# Designing a minibinder for a Kingella GIY-YIG nuclease family protein

The target is a GIY-YIG nuclease family protein from Kingella.

Target sequence: MSNPTDIKTVKLIYPQIYAYRLPEMPDKNGWIKIGYTERKNADERIKEQTHTAAVRLNYDKLWAEPAKFRDSDEWFKDKQLHAYLRKIKHIQQAEDKSEWFYYNGNPEHAQRHFQDFIQRDYSQ

Starting binder: QPPYEIFVPEINRNDSLSDEEIDALYRRAYRALERMRRENPGLGAMSDEEFEAFFRRSFRRALAQ

All structures and binding outcomes here are computed rather than measured.

## The binder's helices and N-terminal segment

Weaker or stronger: the binder with E21P/L25A? Weaker than the start, by prediction. In the binder's first helix, proline removes a backbone hydrogen bond donor and alanine gives up hydrophobic bulk. Either could hurt, but neither design is placed reliably on the target, so contacts offer no explanation. The start remains the parent sequence, the best design so far, from which the next variant is made.

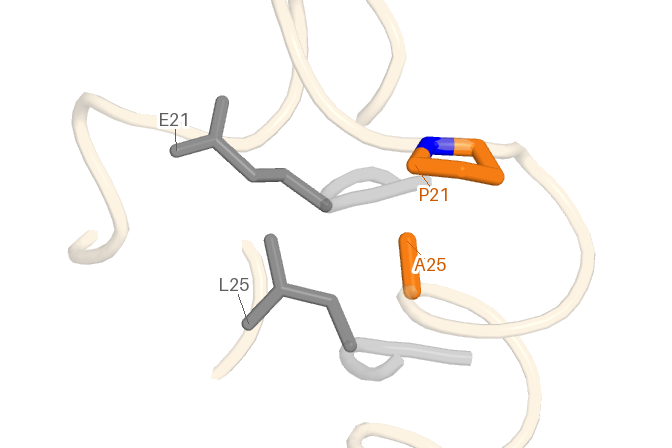
E21P/L25A is shown with the old binder laid onto the new pose, old side chains gray and new ones orange; target residues, blue in other close-ups, are too distant to draw. Throughout, dashed lines are the polar contacts of just the one model drawn; some don't hold up in repeat predictions, and the text doesn't count them.

Does F7L strengthen binding? No, predicted binding stays about the same. Leucine replaces an aromatic ring in the binder's strand while keeping the position hydrophobic. The binding geometry remains uncertain, and the parent sequence keeps Phe7.

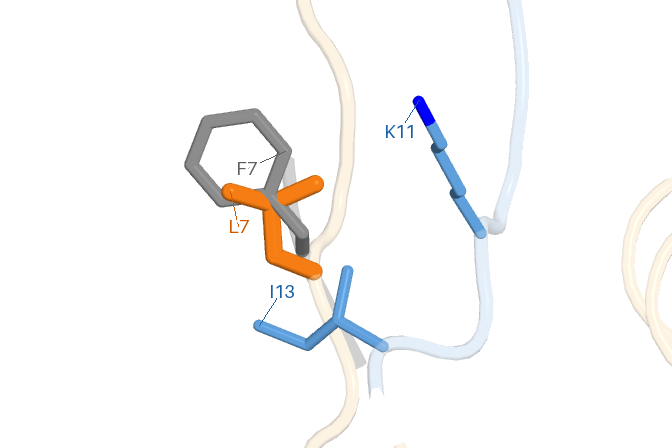
F7L is shown with target Lys11 and Ile13.

Does Y4F/L43F impair binding? Yes, predicted binding is impaired. The binder loses a hydroxyl in its N-terminal loop and gains a ring in its second helix. With no dependable pose before or after, the cause is unclear, and both substitutions are dropped.

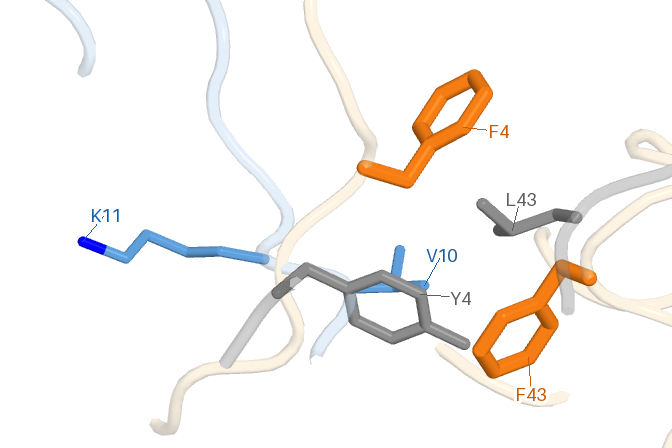
Y4F/L43F is shown with target Val10 and Lys11, the old binder laid onto the new pose.

Quick check on E5M: gain, loss, or wash? A large predicted gain. The binder now takes a well-defined pose, with Met5 in its N-terminal loop lying against target Leu12 and Tyr14. A flexible, nonpolar side chain probably suits this patch better than glutamate, whose charge is costly to bury. E5M joins the parent sequence.

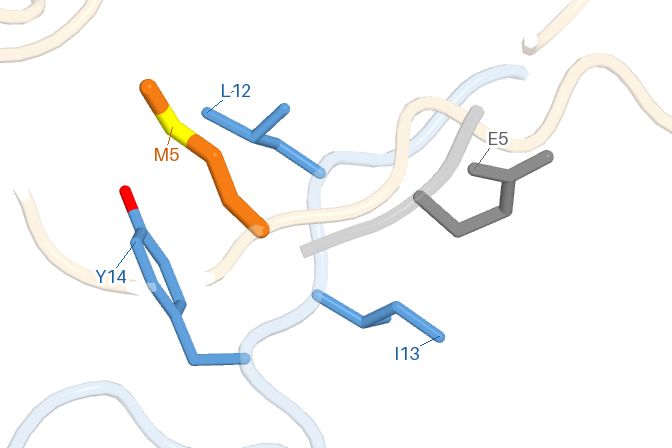
E5M is shown with target Leu12, Ile13 and Tyr14, the old binder laid onto the new pose.

## The paired strands and neighboring loops

Is the binder weaker or stronger with L17I? Much weaker, by prediction. Binder Leu17 rests against target Thr5 from a loop, and with isoleucine the pose becomes uncertain. Branching closer to the backbone may disturb the loop, though this small contact hardly explains so large an effect. Leu17 stays.

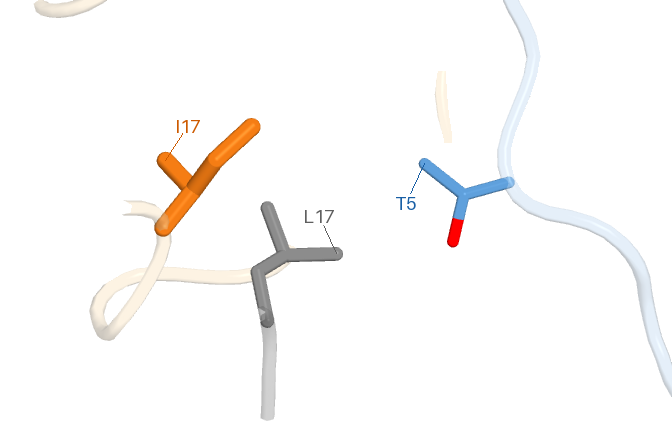
L17I is shown with target Thr5, the variant laid onto the earlier pose.

Does I6K/P9I strengthen binding? No, predicted binding gets far weaker. In the binder's strand, Ile6 forms a backbone hydrogen bond with target Ile13 and nestles among target Ile13, Pro15 and Trp75. Lys6 keeps these contacts but brings a charge to a nonpolar patch, a plausible penalty. Position 9 only grazes target Ile7, Thr9 and Val10 with either residue. Elsewhere, binder Tyr4 loses target Pro15 and Lys68, and binder Asn40 loses its hydrogen bond to target Tyr14. The pair is discarded.

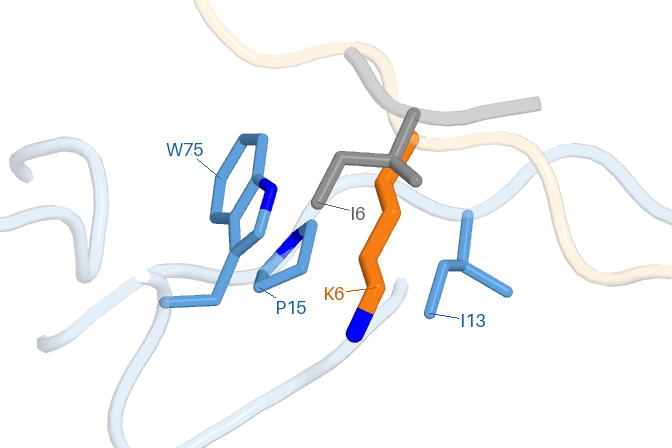
I6K is shown with target Ile13, Pro15 and Trp75.

Does I6K/N12R impair binding? Yes, severely, in the prediction. Besides changing position 6, this variant replaces binder Asn12, a loop residue that shares a backbone hydrogen bond with target Asp6 and touches Asp6 and Lys8. No reliable pose remains, and this variant alone cannot separate the two effects. Neither substitution is kept.

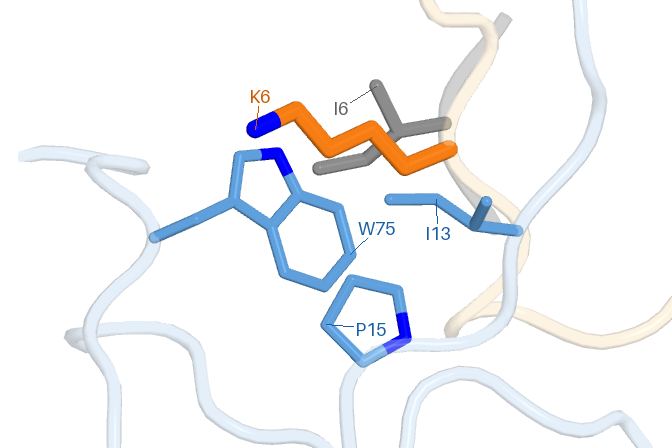
I6K, from the I6K/N12R variant, is shown with target Ile13, Pro15 and Trp75.

Is Y4N/I6K a gain, a loss, or a wash? A large predicted loss. Binder Tyr4 spans target Pro15, Pro66, Lys68 and Trp75, whereas the smaller Asn4 reaches only Pro66. Lys6 retains the contacts of Ile6, but the binder shifts: its Phe55 and Phe59 meet target Val10 and Ile7, respectively, while its Pro3 leaves target Tyr14 and its Ala32 and Met36 leave Val10. The missing ring and the added charge may both contribute, and the parent sequence stands.

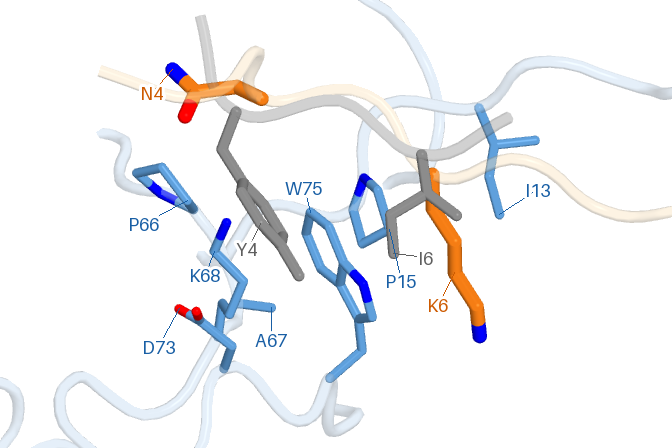
Y4N/I6K is shown with target residues including Ile13, Pro15, Pro66, Lys68 and Trp75.

Weaker or stronger: the binder with I6K alone? Predicted to be much weaker. The contacts of Ile6 with target Ile13, Pro15 and Trp75 give way to an uncertain pose. Lysine is thus enough to cause a large loss, probably because this patch accommodates charge poorly, and it may well account for much of the loss in the paired variants. Ile6 stays.

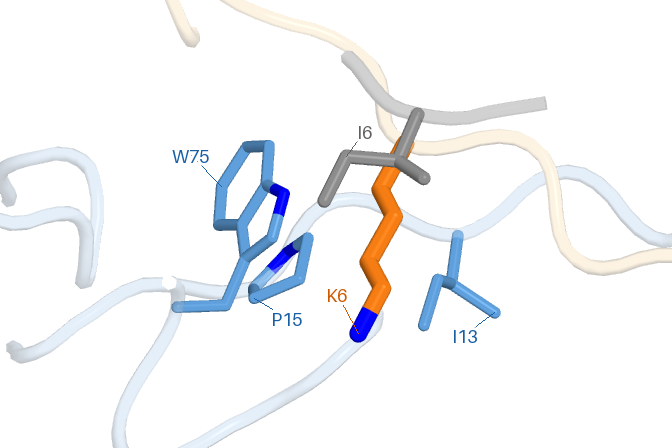
I6K alone is shown with target Ile13, Pro15 and Trp75.

Does N12R alone strengthen binding? No, computed binding gets far weaker. Where binder Asn12 sat against target Asp6 and Lys8, the arginine variant has no dependable placement. An acidic neighbor does not guarantee a salt bridge, and the longer side chain may unsettle the loop in this parent sequence, which keeps Asn12.

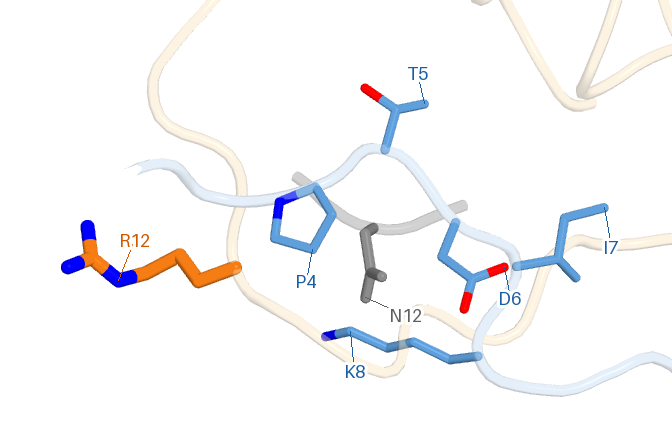
N12R is shown with target Pro4 through Lys8, the variant laid onto the earlier pose.

Does I11V/L17E impair binding? Yes, predicted binding falls sharply. Binder Ile11, in the strand, brushes target Asp6 and Ile7, and binder Leu17 contacts target Thr5; neither replacement holds a steady contact. The binder moves, bringing its Gln1 to target Pro66, its Pro3 to target Leu12 and its Tyr4 into a backbone hydrogen bond with target Ile13. Tyr4 leaves target Pro66 and Lys68, and binder Met5 leaves target Tyr14. Reduced hydrophobic bulk near the target's N-terminus may be responsible, and both substitutions are dropped.

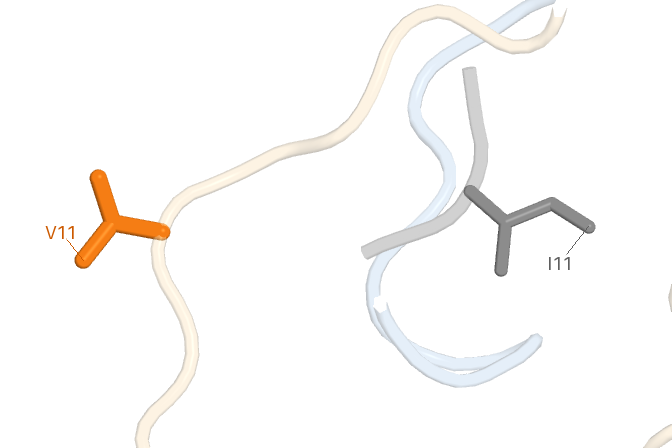
I11V is shown with the old binder laid onto the new pose and no target residue close enough to draw.

## Around target Val10, Leu12 and Tyr14

Quick check on P3W/A32L: gain, loss, or wash? A large predicted loss. Binder Pro3 touches target Tyr14, and Ala32 in the first helix touches target Val10. Enlarging both leaves the pose uncertain. Crowding at either site is a reasonable guess, and the smaller residues stay.

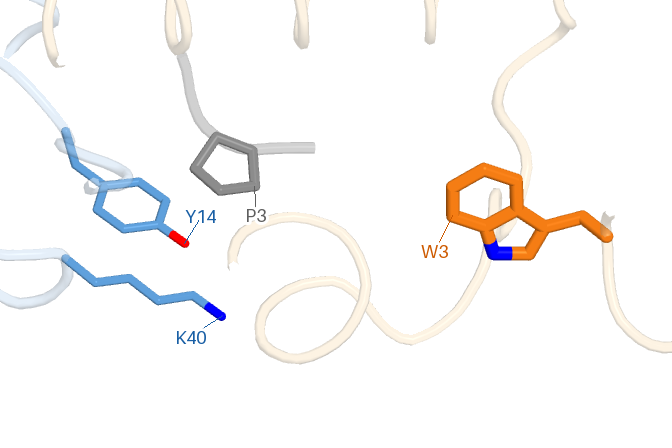
P3W is shown with target Tyr14 and Lys40, the variant laid onto the earlier pose.

Is the binder weaker or stronger with F54I? Much weaker, as modelled. Phe54, in the binder's third helix, presses against target Leu12, and the isoleucine variant cannot be placed reliably. Both residues are hydrophobic, so the ring's reach or shape probably matters. Phe54 is retained.

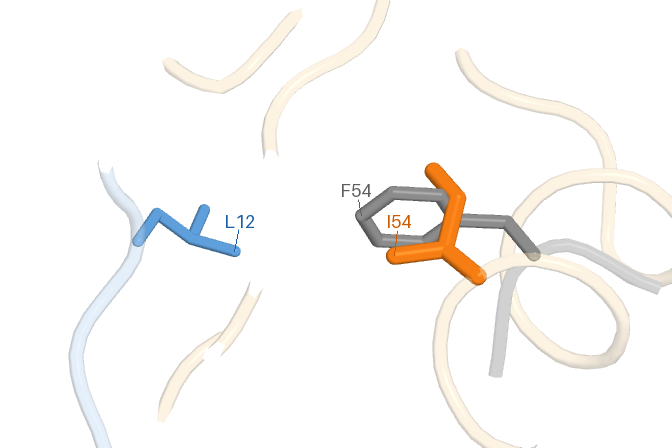
F54I is shown with target Leu12.

## Along the binder's strand and first helix

Does I6Q strengthen binding? No, predicted binding gets far weaker. Glutamine puts a polar amide where binder Ile6 met target Ile13, Pro15 and Trp75, and no clear pose survives. Since glutamine is neutral, the trouble seems to extend beyond lysine's charge to polarity or the loss of a compact, branched shape. The variant is set aside.

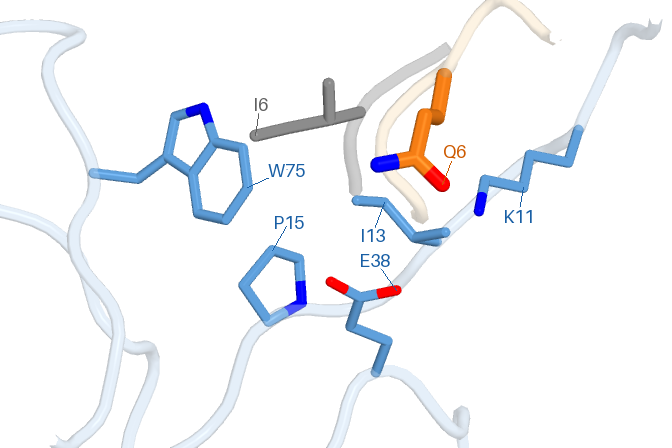
I6Q is shown with target Lys11, Ile13, Pro15, Glu38 and Trp75, the variant laid onto the earlier pose.

Does I6V/R28M impair binding? No, it improves predicted binding. Binder Val6, still branched and nonpolar, contacts target Lys11, Ile13 and Trp75, and its backbone hydrogen bond moves from Ile13 to Lys11. In the first helix, Arg28's salt bridge with target Asp6 gives way to Met28 lying against target Thr9 and Val10.

The strand pairing slides, so binder Tyr4 now bonds with the backbone of target Ile13 and leaves Pro66 and Lys68. Binder Gln1 and Pro3 reach target Pro66 and Leu12, respectively, while binder Met5 leaves target Tyr14. I11V/L17E showed a similar shift, so the movement alone is unlikely to explain the gain. Neither substitution can be credited separately, and both join the parent sequence.

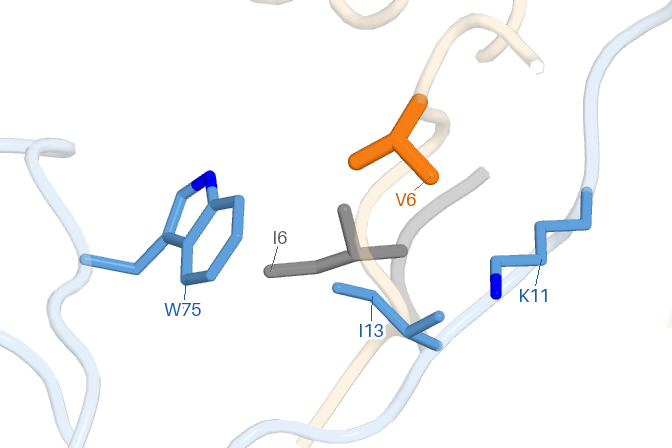
I6V is shown with target Lys11, Ile13 and Trp75, the old binder laid onto the new pose.

Is P9H/Q65A a gain, a loss, or a wash? A large predicted loss. Binder Pro9 now sits against target Asp6 and Ile7, while the binder's last residue, Gln65, only skims target Trp75. The variant has no trustworthy pose. A polar ring may fit poorly at position 9, but that change is not tested alone. Neither is carried forward.

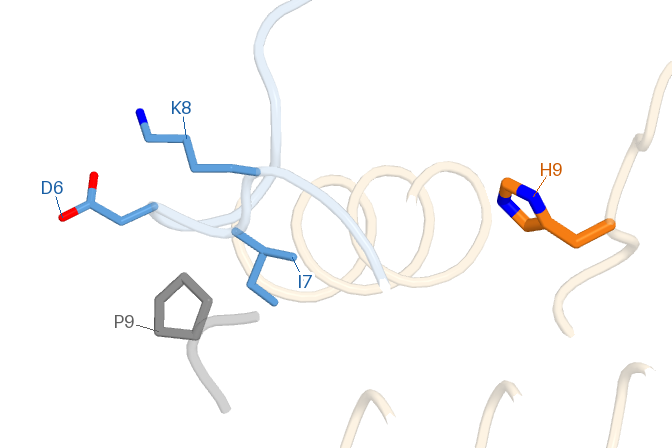
P9H is shown with target Asp6, Ile7 and Lys8, the variant laid onto the earlier pose.

Weaker or stronger: the binder with Y4F/E21D? Much weaker, by prediction. Binder Phe4 keeps the backbone bond to target Ile13 and contact with Pro15 and Trp75, and trades packing against Ile13 for Lys68. Lacking a hydroxyl, it loses tyrosine's hydrogen bond to the backbone of target Asp73. In the first helix, Glu21 touched target Pro4, whereas the shorter Asp21 just grazes Thr5. Binder Val8 also loses target Val10. Any of these changes could matter, and the pair is dropped.

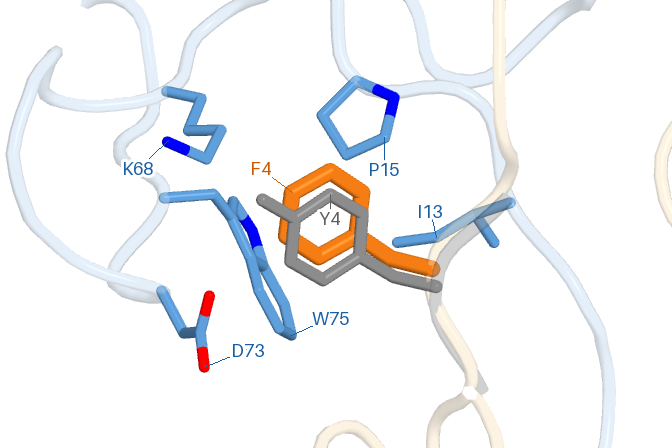
Y4F is shown with target Ile13, Pro15, Lys68, Asp73 and Trp75.

Does P9I/M28Q strengthen binding? Yes, it strengthens predicted binding. Binder Ile9 lies against target Ile7 and Val10, where proline met Asp6 and Ile7. Binder Gln28 contacts target Ile7, where methionine met Thr9 and Val10. The pose moves back toward the earlier arrangement: binder Tyr4 regains target Pro66 and Lys68 and binder Met5 regains target Tyr14, while the contacts that binder Gln1, Pro3 and the Tyr4 backbone had gained are lost.

Isoleucine suits both a strand and nonpolar neighbors, which may help, although its effect is not isolated. Its earlier poor showing came alongside I6K, which is damaging by itself. Both substitutions enter the parent sequence.

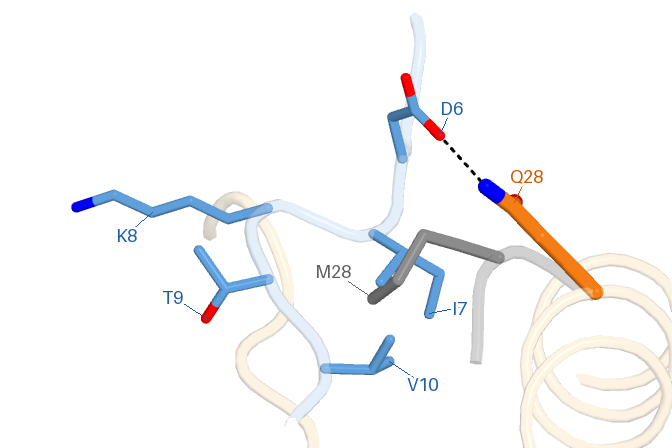
M28Q is shown with target Asp6 through Val10.

Does N12R impair binding in this parent sequence? No, predicted binding is left about the same. Binder Arg12 keeps the backbone hydrogen bond to target Asp6 but loses asparagine's packing against Asp6 and Lys8. Binder Glu21 gains contact with target Thr5, and binder Arg61 with target Trp75. These contacts may compensate, or the revised interface may better tolerate a substitution that was very costly before. With no clear gain, Asn12 stays.

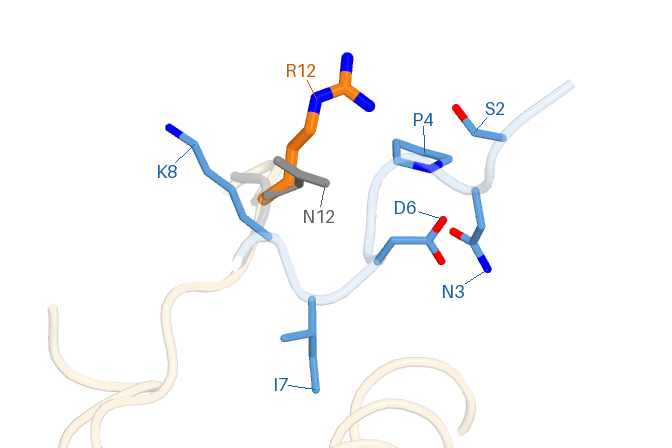
N12R is shown with target Ser2, Asn3, Pro4, Asp6, Ile7 and Lys8.

## The whole interface

The best design carries E5M/I6V/P9I/R28Q relative to the start. It is predicted to bind far better, with a confidently modelled interface.

Final binder: QPPYMVFVIEINRNDSLSDEEIDALYRQAYRALERMRRENPGLGAMSDEEFEAFFRRSFRRALAQ

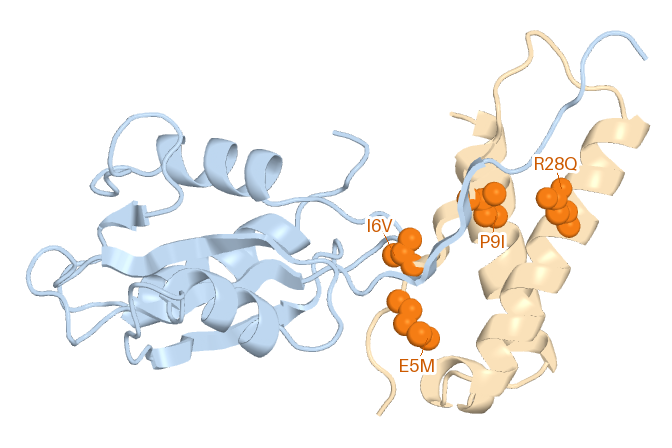
The final complex is shown with the target pale blue, the binder pale orange and the side chains that differ from the start as orange spheres.

The predictions favor a binder that pairs a strand with the target's N-terminal strand. Backbone hydrogen bonds join binder Val6 to target Ile13, Val8 to target Lys11, Glu10 to target Lys8 and Thr9, and Asn12 to target Asp6.

Around this pairing, they favor nonpolar side chains of suitable shape. The clearest case is binder Met5 against target Leu12 and Tyr14, supported by the ring of binder Phe54 on Leu12. Position 6 suits a branched hydrophobic residue, valine or isoleucine, facing target Ile13, Pro15 and Trp75, and position 17 suits leucine beside target Thr5. Tyrosine at position 4, spread across target Pro15, Pro66, Lys68 and Trp75, also looks favorable, as do binder Ile9 and Gln28 around target Ile7, though that evidence comes from paired substitutions.

The predictions argue against glutamate at binder position 5, lysine or glutamine at 6, isoleucine at 17 or 54, and enlarging 3 and 32 together. Arginine at 12 is costly or neutral depending on the rest of the sequence, so they favor keeping asparagine there.